# Fitting an antibody to an arginine-rich face of an Immunity 7 family protein

An arginine on a helix is the landmark of this site, with a second arginine beside it and a tyrosine one turn away. The target is an Immunity 7 family protein from an unclassified Streptomyces, possibly just one domain of it, and the binder is an antibody Fv. All structures and changes in binding described here are computed, and none has been confirmed by measurement.

Target sequence: MYEFHGWFGISEDPYEDDAQSLRSGVEELRARIGTVQWSSSCKVVLDVFNGLPVVTAAGQTNHKGYEAEQLDELVAYIARRFPGSWGLLHDRSDEGDLPNADNAFRVRVMRRGGESRSASIPSSRRAIR

Starting antibody: VH: DVQLQESGPGLVKPSQSLSLTCTVTGYSLTRKSFGNWIRQFPGNKLEWMGYIRSGGSTRYNPSLKSRISITRDTSKNQFFLQLNSVTTEDTATYYCAIEVGPNGYWGQGTLVTVSA VL: DIVLTQSPTIMSVSPGEKVTLTCSASSSVSKWLLYWYQQKPGSSPKVWIYSASTLTSGVPARFSGSGSGTSYSLTISSMEAEDAASYFCLQISSYPDTFGGGTKLELK

Predicted starting complex, target first:
Amino acid sequence: MYEFHGWFGISEDPYEDDAQSLRSGVEELRARIGTVQWSSSCKVVLDVFNGLPVVTAAGQTNHKGYEAEQLDELVAYIARRFPGSWGLLHDRSDEGDLPNADNAFRVRVMRRGGESRSASIPSSRRAIR
Amino acid sequence: DVQLQESGPGLVKPSQSLSLTCTVTGYSLTRKSFGNWIRQFPGNKLEWMGYIRSGGSTRYNPSLKSRISITRDTSKNQFFLQLNSVTTEDTATYYCAIEVGPNGYWGQGTLVTVSA
Amino acid sequence: DIVLTQSPTIMSVSPGEKVTLTCSASSSVSKWLLYWYQQKPGSSPKVWIYSASTLTSGVPARFSGSGSGTSYSLTISSMEAEDAASYFCLQISSYPDTFGGGTKLELK
Repeated sequence: MYEFHGWFGISEDPYEDDAQSLRSGVEELRARIGTVQWSSSCKVVLDVFNGLPVVTAAGQTNHKGYEAEQLDELVAYIARRFPGSWGLLHDRSDEGDLPNADNAFRVRVMRRGGESRSASIPSSRRAIR
Repeated sequence: DVQLQESGPGLVKPSQSLSLTCTVTGYSLTRKSFGNWIRQFPGNKLEWMGYIRSGGSTRYNPSLKSRISITRDTSKNQFFLQLNSVTTEDTATYYCAIEVGPNGYWGQGTLVTVSA
Repeated sequence: DIVLTQSPTIMSVSPGEKVTLTCSASSSVSKWLLYWYQQKPGSSPKVWIYSASTLTSGVPARFSGSGSGTSYSLTISSMEAEDAASYFCLQISSYPDTFGGGTKLELK
């Protein structure tokens, strides 16, 4: 089982966005997300909230595979092309292939300047039921 | 019509500094962009040297980090390369390029020869 | 550093033949941040394909790009004389940005 949830506020510059450039970049990003064949159990979309473009991501798949790869590619793309962006992505695999794999969420943090980092948070998903 | 033009000395002596200017027309460097320097060695190998972003922050190839500086003058719509302590191995064609979305606009390149 | 390996270094093909150029990465790169450049003698490189598979405006439809992870390719469905050039892949997925060594594509 692989699951993920998170969001990124989209900005092209750590200091100030050019509105026309950002609109064009957001449409390109939306189109790229749309080219990915996301599982029906996943939702990865770009929406606008109170004028802020935001990528939201949530989903669950039987195995870590295609979606995890596409999320890695998406995070790398946002970090490089939208270096003013910020946000979080949490993911977890029960297959033991993430850092601290024993029921821990990996937390990937995007900071202004185009860098992303990983951390782990303990998970209790099994305890919900 | 975005155009870039490299300018600077074509001949530099070893141990001196190489200084190049990229003049940009048709696109303001105050707008979202990455101003890059790339060089192409004899034998056609390409090396990314570094960039300066529209906000003024820089990132350099680690192989050059102690020797390279990239700066800009937005009032002249120019950005600059300085490479210190050159050797004959720095002989190359130097390109400036700006990255705007998916598009890369490159200058014509300028050959810099490092020779005693 | 991610090393991009392009082979062969030189490829000679007849007009009308299908051409496939390869780019192998030493570790995984995002396909969104994988580029192909075309360079003709005496000219600067030009972005030919971006995001691994999207053709730059004005690039003939006989060109295509594909791949993911560590393996990428550029294909020409039918070689034409104007396609003779050097082709370079570039990754900007992982710092520092790196180019492949290039493949010189020759007619004949």

Numbering runs sequentially along each chain. Antibody residues are labelled heavy or light, and all others belong to the target.

The landmark is R80. In the starting model it forms salt bridges with heavy E99 and light D97, and its neighbour R81 also pairs with heavy E99. Light CDR-L1 lies across the surface around Y77, while heavy K32 reaches E12 on a target loop. Each candidate is compared with the parent sequence, meaning the best design up to that point.

## 1. Light L33N

Light L33N is predicted to make the antibody bind far worse. In the parent, this CDR-L1 leucine rests against A76, Y77 and R80, whereas the candidate cannot be placed reliably on the target. Asparagine is close to leucine in size but polar, and it probably makes a poor partner for a methyl group, an aromatic ring and the hydrocarbon stem of an arginine.

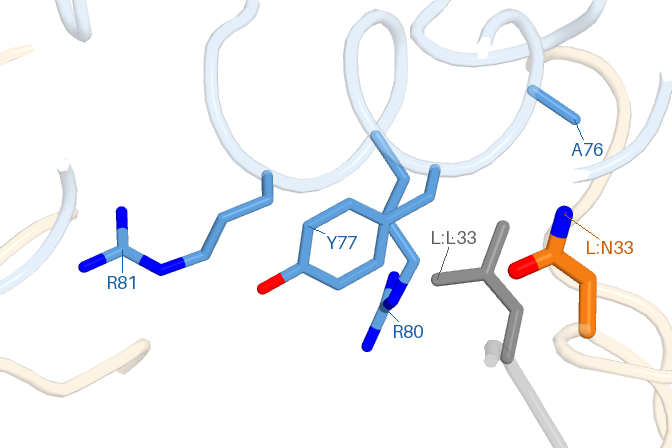
Light L33N near target A76, Y77, R80 and R81, with the old side chain gray, the new one orange and target residues blue. Each close-up shows one of several predicted models, with close polar atoms joined by dashes; the text follows the consensus of the predictions, so the two can differ.

## 2. Light W32F

With light W32F, the modelled interaction is strongly disfavoured. The CDR-L1 tryptophan spans R32, V36 and Y77, and the phenylalanine version yields no dependable binding geometry. Both side chains are aromatic, so the likely lesson is that this surface needs the breadth of the larger indole ring.

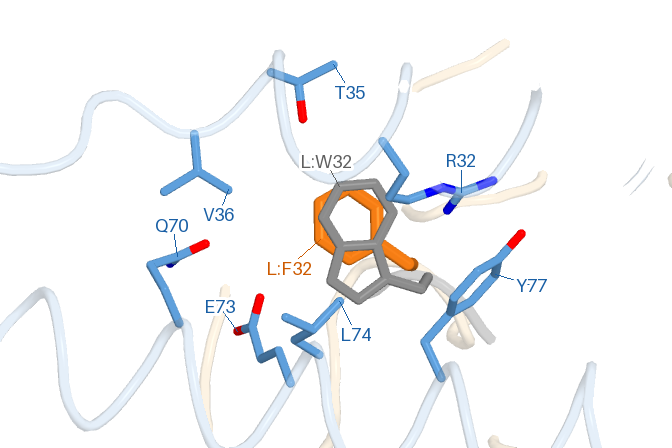
Light W32F with nearby target residues, including R32, V36, L74 and Y77.

## 3. Heavy G101K

The heavy G101K candidate is expected to engage the target about as strongly as the parent sequence. The CDR-H3 glycine hydrogen-bonds to R81 through its backbone. Lysine loses that bond and only grazes E28, forming no salt bridge despite the opposite charges. The position seems to have room for a side chain, but the parent stays.

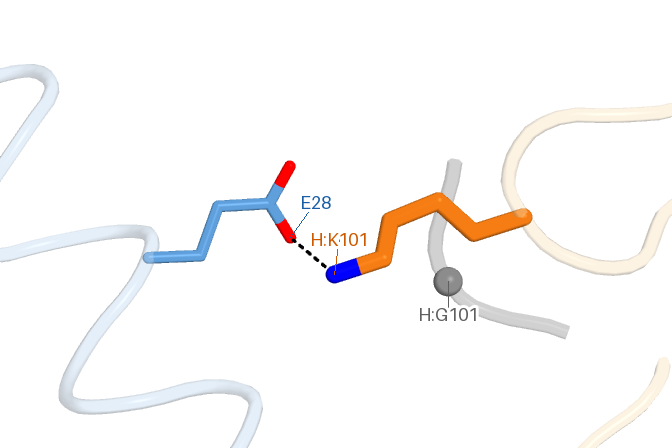
Heavy G101K beside target E28.

## 4. Heavy R31K, light L33T and light S93L

Together, heavy R31K, light L33T and light S93L make predicted binding far worse. In the parent, heavy R31 has no consistent partner, light S93 just brushes A76, and light L33 covers A76, Y77 and R80. The candidate's placement is uncertain. Losing the leucine is a plausible cause, given candidate 1, but the three effects cannot be separated.

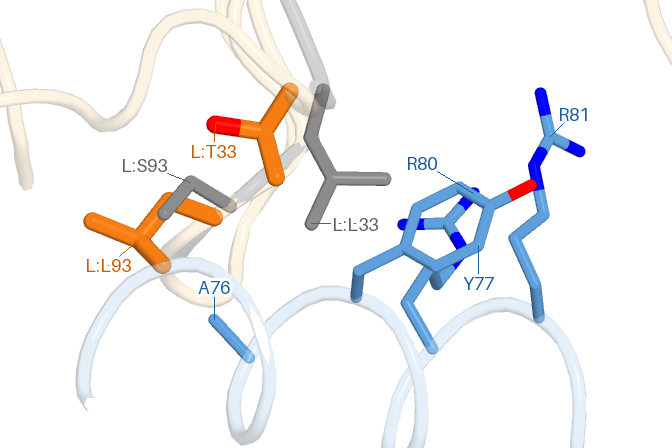
Light L33T and S93L, overlaid on the parent's pose, near target A76, Y77, R80 and R81.

## 5. Heavy P102E

Under heavy P102E, the computed interaction is favoured. The CDR-H3 proline makes only glancing contact with R81, while glutamate forms salt bridges with both R32 and R81. It also comes close to the negatively charged E28, but attraction to the arginines appears to outweigh that repulsion. This candidate becomes the parent sequence.

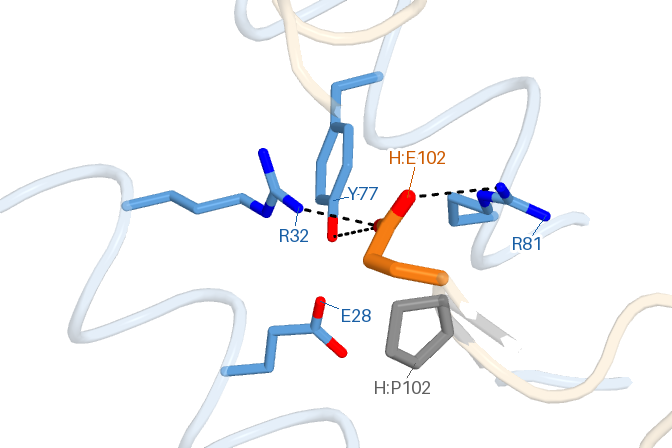
Heavy P102E among target E28, R32, Y77 and R81.

## 6. Heavy G55R

The heavy G55R candidate should, by prediction, hold the target about as well as its parent. The CDR-H2 glycine skims D13 and Y15. Arginine lies against D13 without forming a salt bridge, and elsewhere heavy E99 loses its pairing with R81. Extra contact brings no net benefit here, and the mutation is dropped.

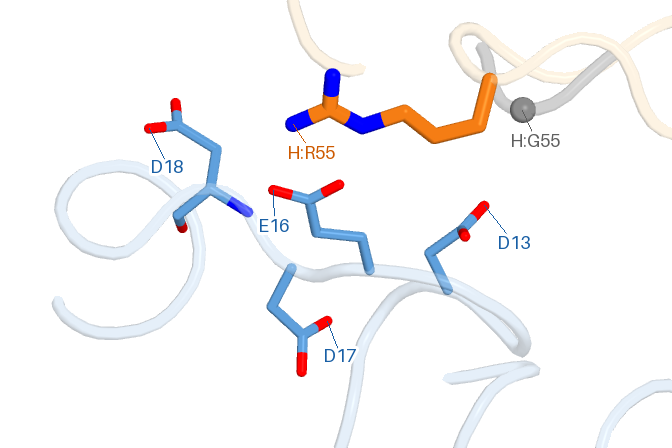
Heavy G55R near target D13, E16, D17 and D18.

## 7. Light L33Q

Light L33Q makes the antibody a far worse binder in the model. The leucine's fit against A76, Y77 and R80 gives way to an unresolved arrangement. Glutamine reaches further than asparagine, but added length apparently does not make an amide acceptable on this largely nonpolar patch.

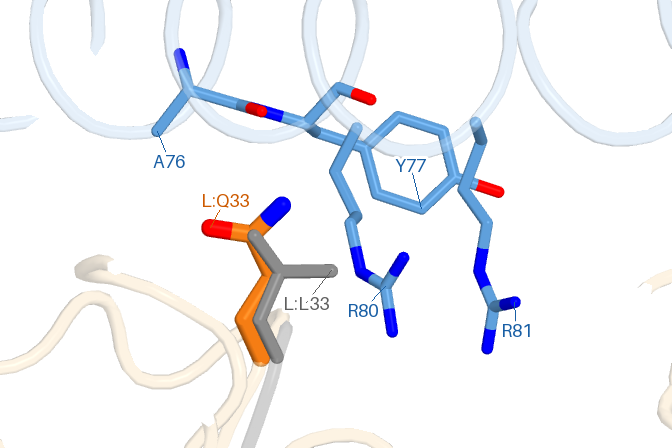
Light L33Q, overlaid on the parent's pose, near target A76, Y77, R80 and R81.

## 8. Light L33F

With light L33F, interaction is predicted to be heavily disfavoured. Again no trustworthy complex emerges, although phenylalanine is hydrophobic like leucine. Polarity alone therefore cannot explain this position. The space bounded by A76, Y77 and R80 probably selects for shape too, suiting a branched aliphatic chain better than a bulky, flat ring.

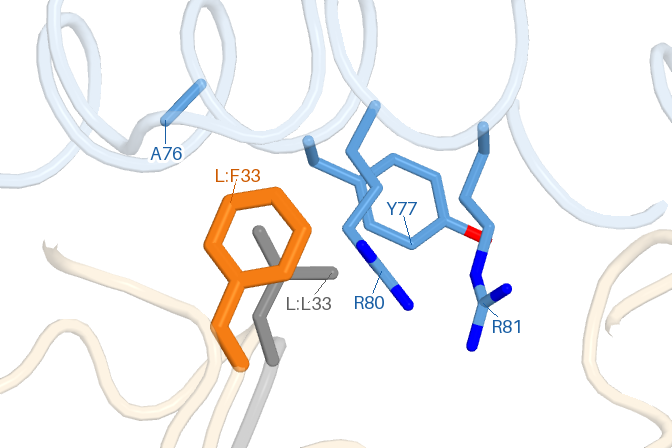
Light L33F beside target A76, Y77, R80 and R81.

## 9. Heavy Y51F, light W32E and light Y50F

The candidate carrying heavy Y51F, light W32E and light Y50F is expected to engage the target far less strongly than the parent sequence. Heavy Y51 and the framework residue light Y50 only fringe R80 and R32, respectively, whereas light W32 presses against R32, L74 and Y77. The new contacts cannot be assigned with confidence. Removing the indole is the natural suspect, as in candidate 2, though the tyrosine mutations may contribute.

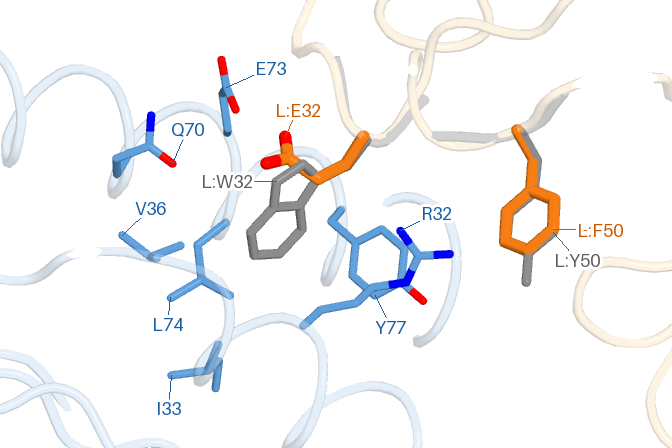
Light W32E and Y50F, overlaid on the parent's pose, with target residues including R32, V36, L74 and Y77.

## 10. Heavy G55S

Heavy G55S leaves predicted binding essentially unchanged. Serine replaces the glycine's faint contact with D13 and Y15 with a hydrogen bond to D13. As with arginine here, touching D13 earns little, perhaps because water already satisfies that aspartate. Glycine stays.

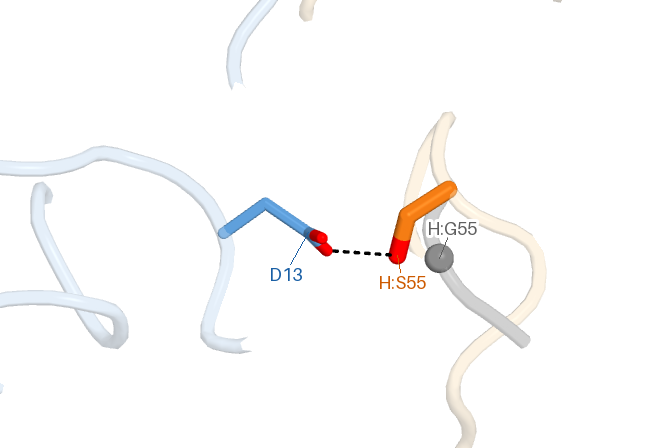
Heavy G55S beside target D13.

## 11. Heavy F34R

Under heavy F34R, the modelled interaction is strongly favoured. The CDR-H1 phenylalanine scarcely reaches R80, whereas arginine lies along it and donates a hydrogen bond to its backbone. Elsewhere, light K31 gains a hydrogen bond to Q70 and a salt bridge with E73.

Charge alone would argue against placing an arginine near R80 and R81. The backbone bond and close packing seem to compensate, and the antibody's acidic residues around those arginines may soften the repulsion. This candidate becomes the parent sequence.

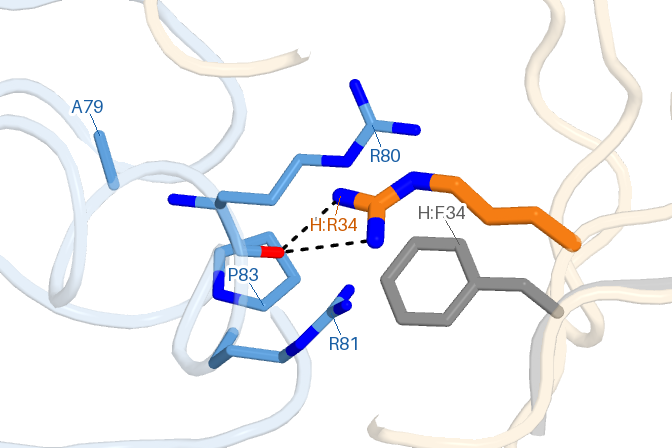
Heavy F34R next to target A79, R80, R81 and P83.

## 12. Heavy R59K, heavy G101P and light S30Y

The candidate combining heavy R59K, heavy G101P and light S30Y is computed to bind far less strongly than its parent. Before the change, heavy R59 grazes E115, the heavy G101 backbone bonds to R81, and light S30 sits against E73 and hydrogen-bonds to its backbone. Afterwards, the model settles on no reliable orientation. Proline could distort CDR-H3, or tyrosine could crowd E73, but no mutation is tested alone.

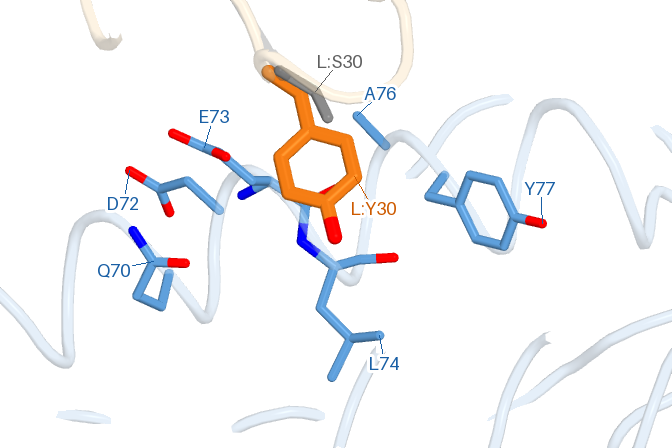
Light S30Y, overlaid on the parent's pose, with target residues including Q70, E73, A76 and Y77.

## 13. Light I92V

Light I92V makes no appreciable difference to predicted binding. Both isoleucine and valine nestle against R80 from CDR-L3, suggesting that the extra carbon of isoleucine adds little. The parent is retained.

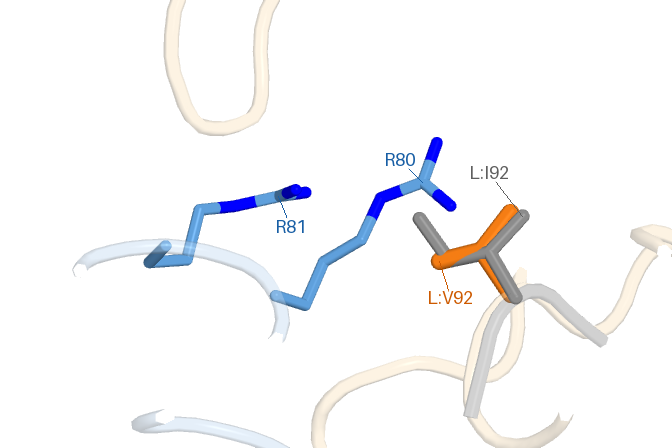
Light I92V beside target R80 and R81.

## 14. Heavy S54K, heavy G101N and light I92L

With heavy S54K, heavy G101N and light I92L, interaction is predicted to be favoured. In CDR-H2, heavy S54 has no lasting contact, while lysine reaches the backbone of E16 with a hydrogen bond. Heavy N101 keeps the backbone bond to R81, and light L92 keeps the packing against R80. The new bond to E16 may explain the gain, but the credit belongs to the set, and all three mutations are kept.

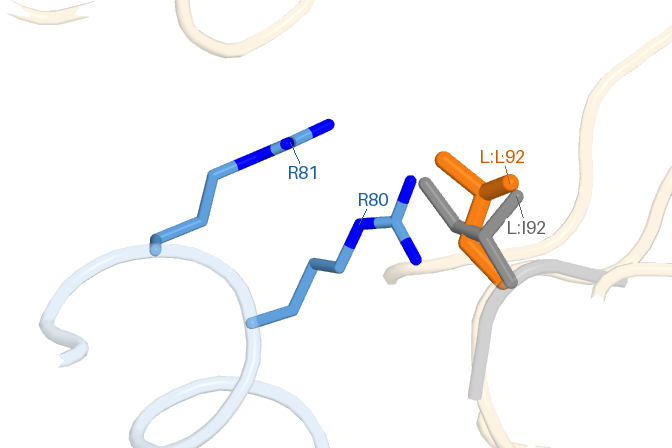
Light I92L beside target R80 and R81.

## The resulting antibody

Candidate 14 is the best design overall, carrying heavy F34R, S54K, G101N and P102E together with light I92L. Its interface is modelled with confidence, and it is predicted to bind far better than the starting antibody.

Final antibody: VH: DVQLQESGPGLVKPSQSLSLTCTVTGYSLTRKSRGNWIRQFPGNKLEWMGYIRKGGSTRYNPSLKSRISITRDTSKNQFFLQLNSVTTEDTATYYCAIEVNENGYWGQGTLVTVSA VL: DIVLTQSPTIMSVSPGEKVTLTCSASSSVSKWLLYWYQQKPGSSPKVWIYSASTLTSGVPARFSGSGSGTSYSLTISSMEAEDAASYFCLQLSSYPDTFGGGTKLELK

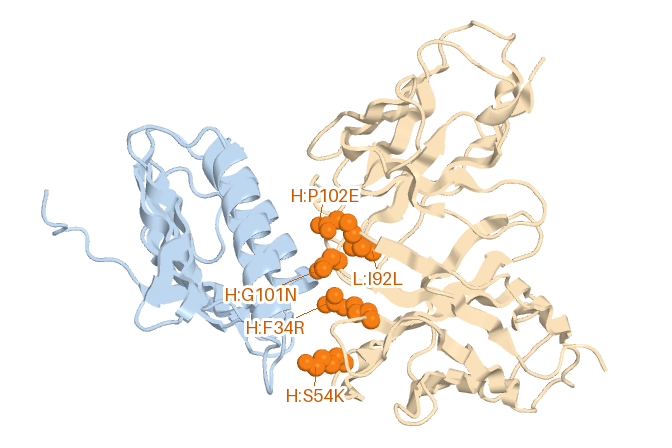
The whole final complex, with the target pale blue, the antibody pale orange and side chains that differ from the start as orange spheres.

## What this target wants from a binder

The predictions favor a closely fitted hydrophobic centre: tryptophan at light 32, spread over R32, V36, L74 and Y77, and leucine at light 33, against A76, Y77 and R80. Light 92 is more forgiving and accepts several branched aliphatic side chains.

Around that centre, they favor acidic partners for the target's arginines. In the final model, light D97 pairs with R80, heavy E99 with R80 and R81, and heavy E102 with R32, although only the last position is tested by mutation. Long basic side chains suit places where they can reach target backbone, as heavy R34 does at R80 and, less certainly, heavy K54 at E16. Light K31 and heavy K32 meet the acidic E73 and E12.

The models argue against a smaller ring at light 32 and against polar or bulky aromatic replacements at light 33. They also suggest little reward for reaching toward D13 from heavy 55, since a new contact does not always bring a predicted gain.